The target is a type II toxin-antitoxin system RelE/ParE family toxin from Flavobacterium.

Target sequence: MRKVIISNRAKSNATRIFEYLEAKWSVRIKEEFADKLAKTIDTIRDNPESFPKSGINKNQYRCVVSKQTTLYYRFNSKEIRVLALFDTRMNPEKIKKIK

Starting nanobody binder, numbered sequentially rather than by an antibody scheme: QVQLQESGGGLVQAGGSLRLSCAASGSIGKIDAMGWYRQAPGKQREFVAISRERGIDYAGSVKGRFTISRDNAKNTVYLQMNSLEPEDTAVYYCNVREFILGYWGQGTQVTVSA

Folding the sequences together gives this model.
């Protein structure tokens, strides 16, 4: 089973989404999203080739977590590396930093 | 690296009780949630109960019969299962979430005989 590594960028992205959801909606909405995100990562770990490749970089994949949030990752035989999360409610210019 | 040790499974007659425990150890930071899932033969793993920093949720099929509790000092979650029914027969899995990463135990068998 592959090890999952969360990049510093992805940690920051997730934290900002959590803060947004808790502030604008509720702790419950944030927790539901956190559960969904964890499930998504488990699904990626089981079948990392099952999601679309990113059009930006070779060997980069994307997985839709929710209507608003997409997770970007890379993997090899030993690891899955979560590179970034993009949320449409956040600044669109952050897409440029996924590379 | 996180290690989960589940215990408390076994064979019990319908109407009986069991208490499951799961202790998390190793290189773990802040635990954001601890919970229980179960899988009966030929079925998908299903949610049973979860204890989060701000709240507890149960699957409808176990609400009122099962109680989840947590000892944060020991990084341990418990599931008290009362009024057990044969339909509760399954392998019970502990799940621990650190931030956005989930860790799973190996499972403990619970068998409820009629």
């Amino acid at each position: 089973m592959r090890k999952v590594i969360i990049s510093n960028r992805a940690k920051s992205n997730a934290t900002r989404i959590f803060e947004y959801l808790e502030a604008k909606w509720s702790v419950r909405i944030k927790e539901e999203f956190a559960d969904k995100l964890a499930k998504t990562i488990d699904t990626i770990r089981d079948n990392p080739e099952s999601f679309p490749k990113s059009g930006i970089n070779k060997n980069q994949y994307r997985c839709v977590v929710s209507k608003q949030t997409t997770l970007y990752y890379r993997f090899n035989s030993k690891e899955i590396r979560v590179l970034a999360l993009f949320d449409t409610r956040m600044n669109p210019e952050k897409i440029k930093k996924i590379k | 690296q996180v290690q989960l040790q589940e215990s408390g499974g076994g064979l019990v007659q319908a109407g009986g009780s069991l208490r499951l425990s799961c202790a998390a150890s190793g290189s773990i930071g802040k635990i954001d949630a601890m919970g229980w899932y179960r899988q009966a033969p030929g079925k998908q793993r299903e949610f049973v109960a979860i204890s989060r920093e701000r709240g507890i949720d149960y699957a409808g099929s176990v609400k009122g019969r099962f109680t989840i509790s947590r000892d944060n000092a020991k990084n341990t979650v418990y599931l008290q299962m009362n009024s057990l029914e044969p339909e509760d027969t399954a392998v019970y899995y502990c799940n621990v979430r650190e931030f956005i990463l989930g860790y799973w135990g190996q499972g403990t068998q619970v068998t409820v005989s009629a």

Every structure and binding effect here is computed, not measured.

## Step 1: positions 54 and 100

The binder's Arg54, in CDR2, rests against target Val27, while Ile100, in CDR3, nestles among target Ile6, Phe18, Leu37 and Ile41. True or false: Arg54 to Lys with Ile100 to Tyr would cost binding?

Result: True; predicted binding falls sharply, and no reliable complex emerges. Tyrosine may be too bulky and polar for that hydrophobic pocket, though neither substitution is tested alone.

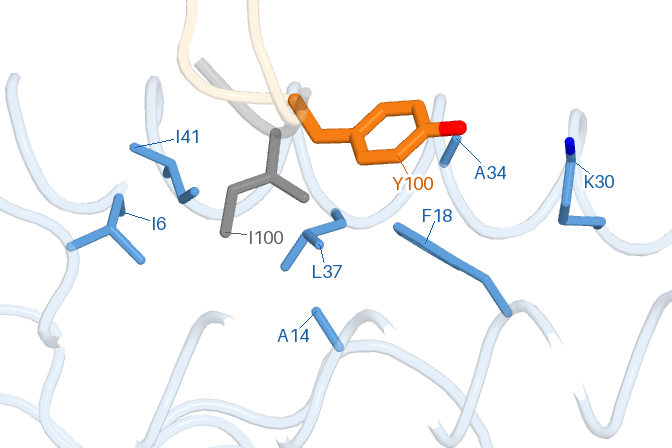
Ile100 to Tyr near target Ile6, Phe18, Leu37 and Ile41, with the old side chain gray, the new one orange and target residues blue. Here and below, any dashes link polar atoms that lie close in one sampled model; the description keeps to bonds found in a majority of the models.

## Step 2: position 97

The binder's Arg97, in CDR3, forms salt bridges with target Glu31 and Asp35 and touches Ala38. Hypothetically, would Arg97 to Asn make binding worse or better?

Result: Far worse, as predicted, with no dependable placement. Short, neutral asparagine probably cannot serve this acidic stretch of helix.

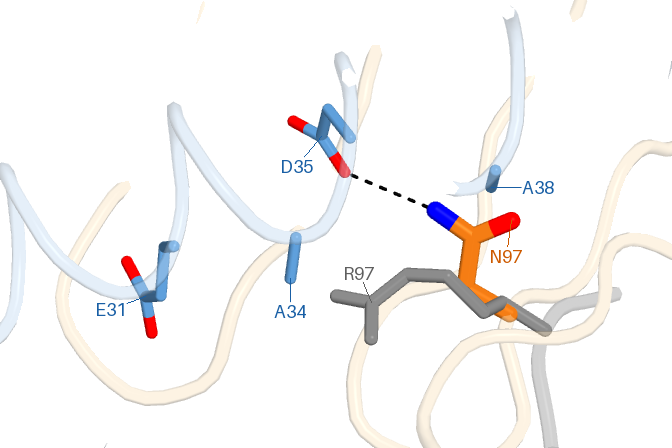
Arg97 to Asn near target Glu31, Asp35 and Ala38.

## Step 3: position 52

The binder's Arg52, in CDR2, lies against target Glu31 and pairs with its charge and Asp35's. Does Arg52 to Lys improve binding, or is it a liability?

Result: It's a predicted liability. Lysine still touches Glu31 but forms a salt bridge only with Asp35. Arginine's broader charged group likely spans the acids better.

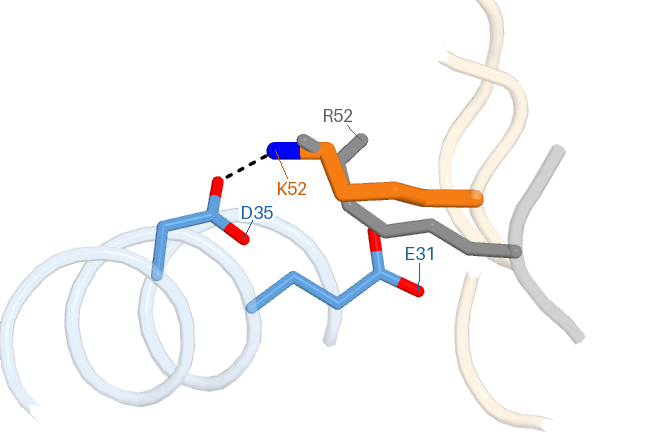
Arg52 to Lys near target Glu31 and Asp35.

## Step 4: position 57

The binder's Asp57, in CDR2, makes a salt bridge with target Arg28. In the model, does Asp57 to Glu tighten or loosen the complex?

Result: Neither; predicted binding is about the same, and Asp57 stays. Glutamate finds no lasting partner, suggesting that this bridge contributes little.

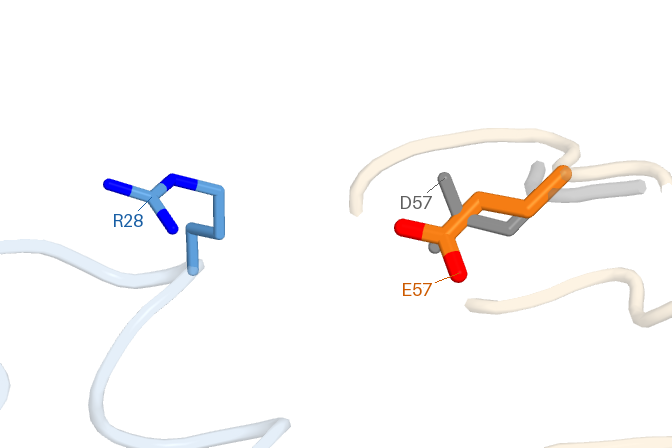
Asp57 to Glu near target Arg28.

## Step 5: positions 57, 97 and 102

The binder's Asp57 pairs with target Arg28, Arg97 with Glu31 and Asp35, and Gly102 grazes target Asp42 and Arg45. Is binding preserved with Asp57 to Tyr, Arg97 to Gln and Gly102 to Lys?

Result: No, predicted binding is greatly reduced, with no trustworthy arrangement. Losing the charge at 97 could suffice, given step 2, but the other substitutions may contribute.

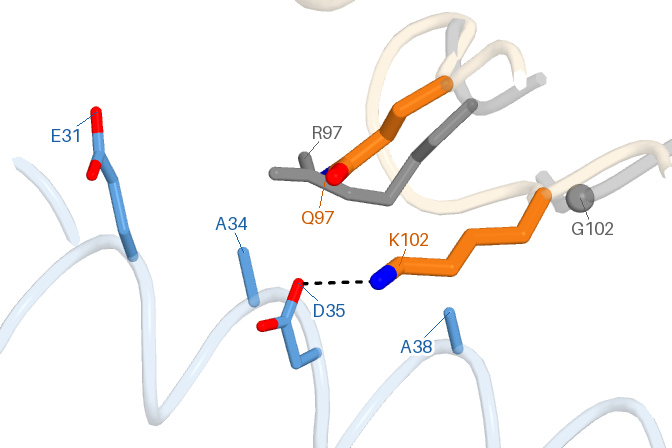
Arg97 to Gln and Gly102 to Lys, with target Glu31, Asp35 and Ala38.

## Step 6: positions 52 and 97

The binder's Arg52 and Arg97 both engage target Glu31 and Asp35. What does Arg52 to Leu with Arg97 to Lys do to affinity?

Result: It lowers predicted affinity. Leu52 touches target Val27 and Glu31, Lys97 bridges only to Asp35, and the binder's framework Trp104 loses its hydrogen bond to target Asp42. The remaining positive charge may explain why a complex still forms.

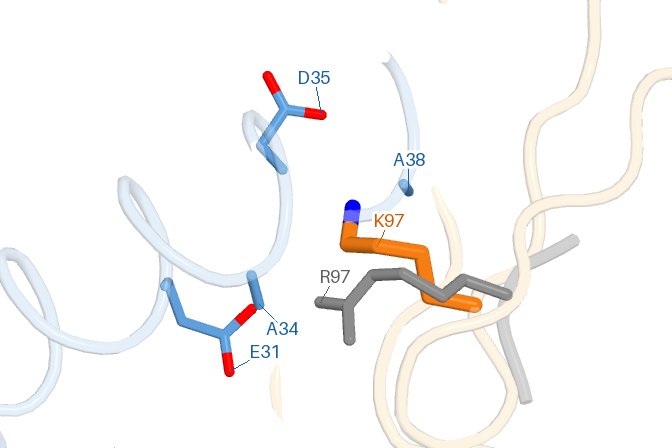
Arg97 to Lys near target Glu31, Asp35 and Ala38.

## Step 7: positions 54 and 101

The binder's Arg54 touches target Val27, and Leu101, in CDR3, covers the target's strand residues Val4 and Ile6. True or false: Arg54 to Lys with Leu101 to Ala would cost binding?

Result: True, some predicted binding is lost. Lys54 keeps Val27 and adds a salt bridge to target Glu22, but Ala101 reaches only Val4, so thinner hydrophobic packing is the likelier cause. A complex persists with Lys54, casting more suspicion on Tyr100 in step 1.

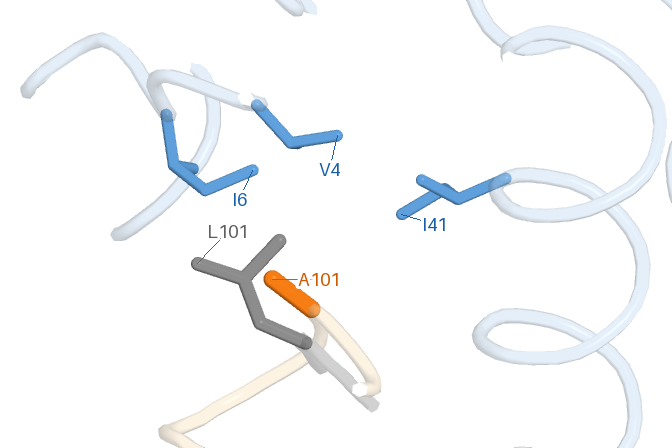
Leu101 to Ala near target Val4, Ile6 and Ile41.

## Step 8: positions 52 and 99

The binder's Arg52 bridges target Glu31 and Asp35, while Phe99, in CDR3, lies against target Lys11, Ala14 and Phe18. Would Arg52 to Lys with Phe99 to Asp make binding worse or better?

Result: Far worse in the model, which finds no convincing complex. Lys52 alone was less damaging, implicating Asp99, a small charged residue facing a largely nonpolar surface.

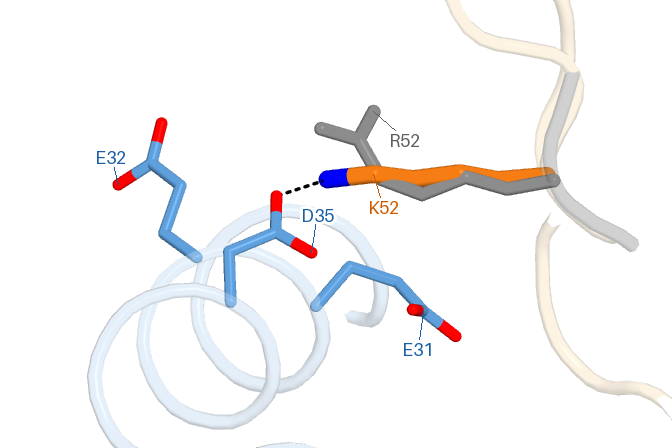
Arg52 to Lys near target Glu31, Glu32 and Asp35.

## Step 9: position 101

The binder's Leu101 sits against target Val4 and Ile6. Does Leu101 to Tyr improve binding, or is it a liability?

Result: It's a predicted liability. The binder shifts, and Tyr101 merely brushes target Ala38. The binder's Tyr37 gains contacts with target Glu22 and Val27, but Arg52 and Arg97 lose their bridges to Asp35. The ring probably does not fit leucine's space.

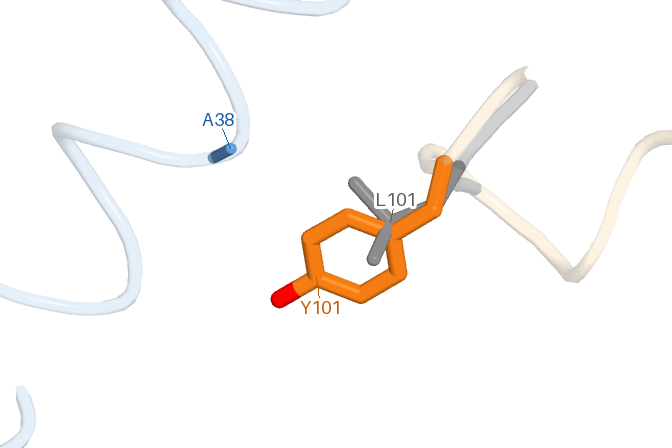
Leu101 to Tyr near target Ala38, with the old binder laid onto the new pose.

## Step 10: positions 97 and 99

The binder's Arg97 pairs with target Glu31 and Asp35, and Phe99 contacts target Lys11, Ala14 and Phe18. Does Arg97 to His with Phe99 to Thr tighten or loosen the modelled complex?

Result: It loosens the complex greatly, leaving no credible placement. Histidine is mostly uncharged and threonine offers little nonpolar surface, so either could be responsible.

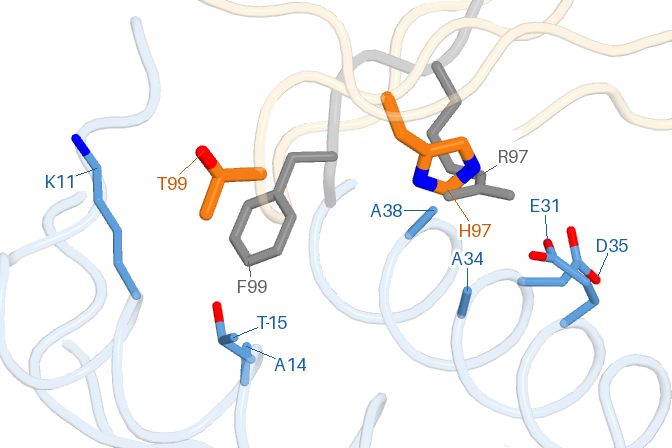
Arg97 to His and Phe99 to Thr near target Lys11, Ala14, Glu31 and Asp35.

## Step 11: position 57

The binder's Asp57 pairs with target Arg28. Is binding preserved in the Asp57 to Tyr variant?

Result: Preserved and improved in the prediction, so this becomes the baseline. Tyr57 lies against Arg28, and the binder's Arg52 gains contact with target Glu32. Aromatic rings pack well against arginine, which may outweigh the lost bridge.

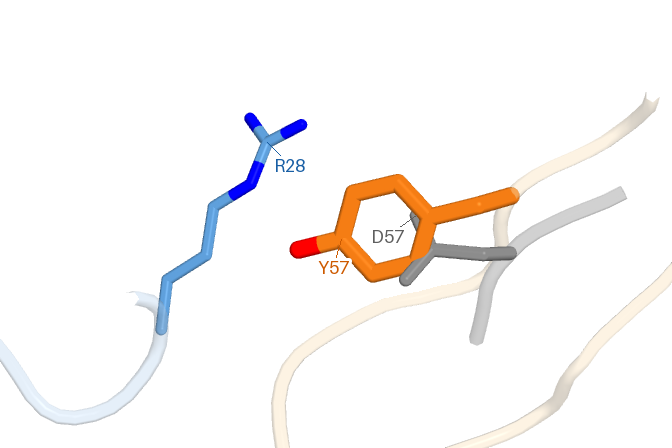
Asp57 to Tyr near target Arg28.

## Step 12: position 99

The binder's Phe99 rests on target Lys11, Ala14 and Phe18. What does Phe99 to Trp do to affinity?

Result: It lowers predicted affinity. Tryptophan touches the same residues, so the contacts do not explain the loss; its larger ring may fit less comfortably.

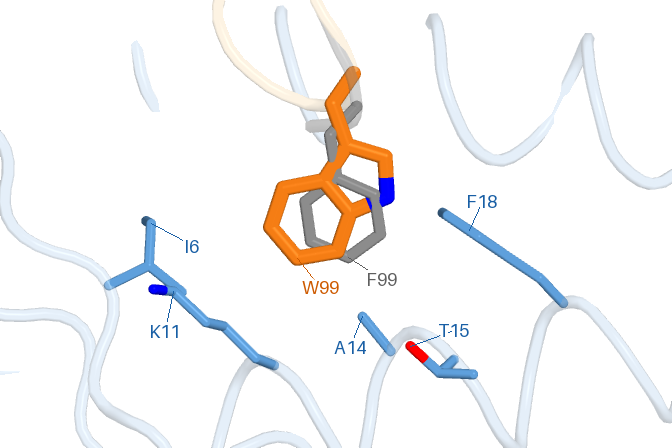
Phe99 to Trp near target Lys11, Ala14 and Phe18.

## Step 13: position 101

The binder's Leu101 covers target Val4 and Ile6. True or false: Leu101 to Arg would cost binding?

Result: True; the predicted loss is large, and no reliable complex remains. A long, charged side chain likely suits this hydrophobic patch poorly, especially with target Arg45 nearby.

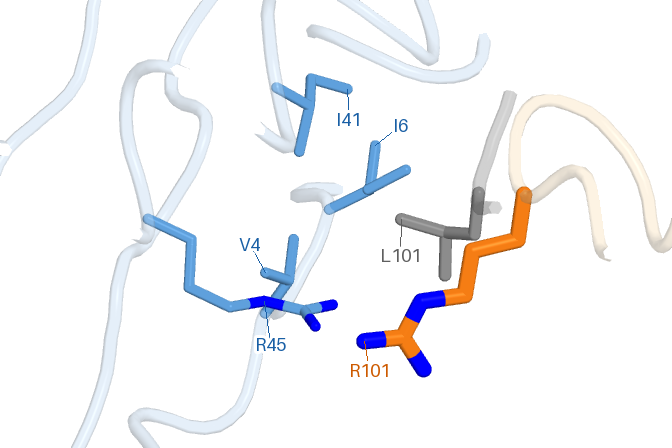
Leu101 to Arg near target Val4, Ile6, Ile41 and Arg45.

## Step 14: position 54

The binder's Arg54 leans on target Val27. Hypothetically, would Arg54 to His make binding worse or better?

Result: Better, as predicted, and His54 joins the baseline. It still touches Val27, so the contacts offer no clear explanation, though this nonpolar neighbor has no need of a positive charge.

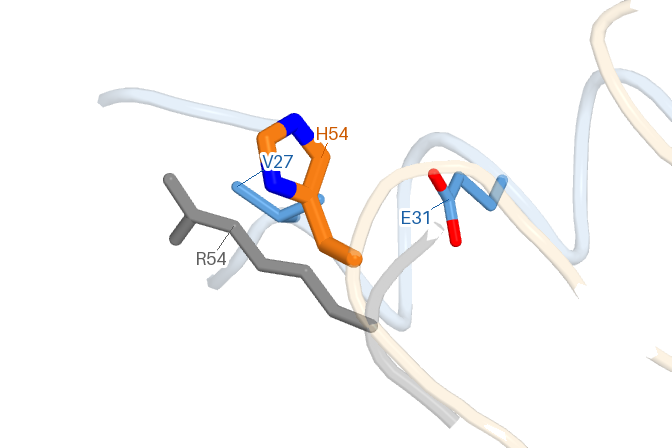
Arg54 to His near target Val27 and Glu31.

## Step 15: positions 55, 101 and 102

The binder's Gly55, in CDR2, has no stable partner. Leu101 now touches target Val4, Ile6 and Ile41, and Gly102 skims target Ala38, Asp42 and Arg45. Do Gly55 to Ser, Leu101 to Val and Gly102 to Ser together improve binding, or are they a liability?

Result: They improve predicted binding, and all enter the baseline. Ser55 hydrogen-bonds to target Glu31, as the binder's Glu53 and His54 now do. Val101 keeps Val4 and Ile6, and Ser102 makes a backbone hydrogen bond with Arg45. The binder's Arg52 settles against target Asp35, while Tyr57 eases off target Arg28. The new hydrogen bonds plausibly help, but no substitution can be credited alone.

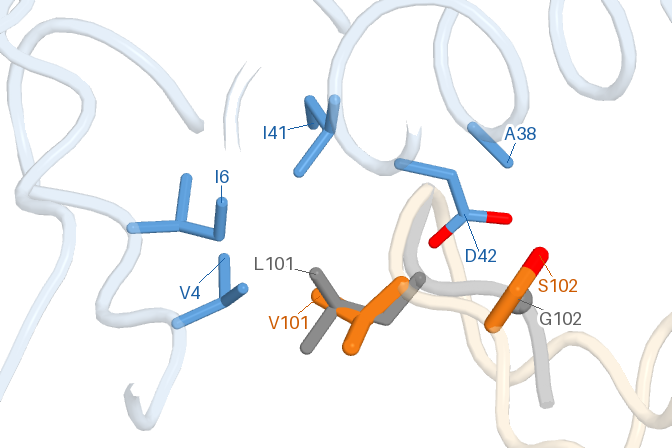
Leu101 to Val and Gly102 to Ser near target Val4, Ile6, Ile41 and Asp42.

## Step 16: positions 28 and 57

The binder's Ile28, in CDR1, makes no lasting target contact, and Tyr57 now only grazes target Arg28. Does Ile28 to Ser with Tyr57 to Asp tighten or loosen the modelled complex?

Result: It tightens the complex, and both enter the baseline. Ser28 has no steady partner either. Asp57 restores the bridge to Arg28, despite sitting near the like charge of target Glu32. The binder's Tyr37 and Arg52 lose contact with target Lys39 and Glu32, respectively. The bridge may be worth more once tyrosine's packing has faded, but Ser28 could contribute indirectly.

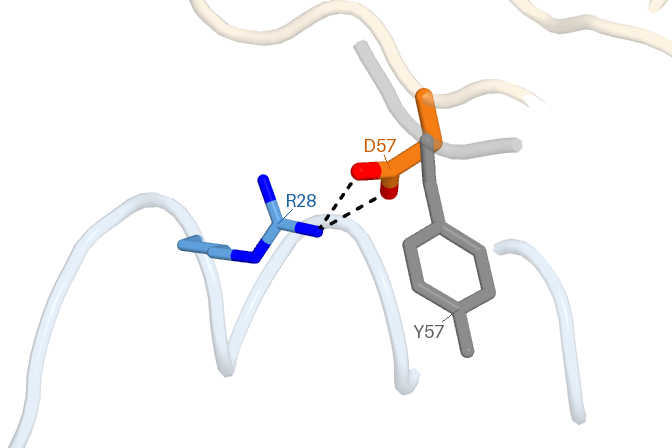
Tyr57 to Asp near target Arg28.

## What the predictions favor

The best design carries Ile28 to Ser, Arg54 to His, Gly55 to Ser, Leu101 to Val and Gly102 to Ser. It is predicted to bind far better than the start, with a confidently modelled interface.

Final sequence: QVQLQESGGGLVQAGGSLRLSCAASGSSGKIDAMGWYRQAPGKQREFVAISREHSIDYAGSVKGRFTISRDNAKNTVYLQMNSLEPEDTAVYYCNVREFIVSYWGQGTQVTVSA

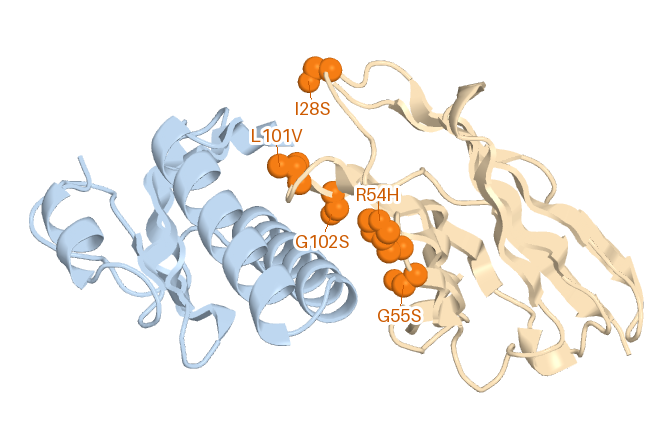
The final complex, with the target pale blue, the binder pale orange and side chains that differ from the start as orange spheres.

The predictions favor a hydrophobic CDR3 tip: Phe99 against target Ala14 and Phe18, Ile100 among target Ile6, Phe18, Leu37 and Ile41, and valine or leucine at 101 over target Val4 and Ile6. Variants with larger rings, charges or much smaller side chains here all fare worse.

The target's acidic helix favors arginine at binder positions 52 and 97, both ending up paired with Asp35; removing the charge at 97 appears especially costly. Small hydrogen-bonding residues suit the edges, with the binder's His54 and Ser55 meeting target Glu31, and Ser102 joining Trp104 at target Asp42. Binder position 57 is more forgiving, with aspartate or tyrosine facing target Arg28 depending on its surroundings.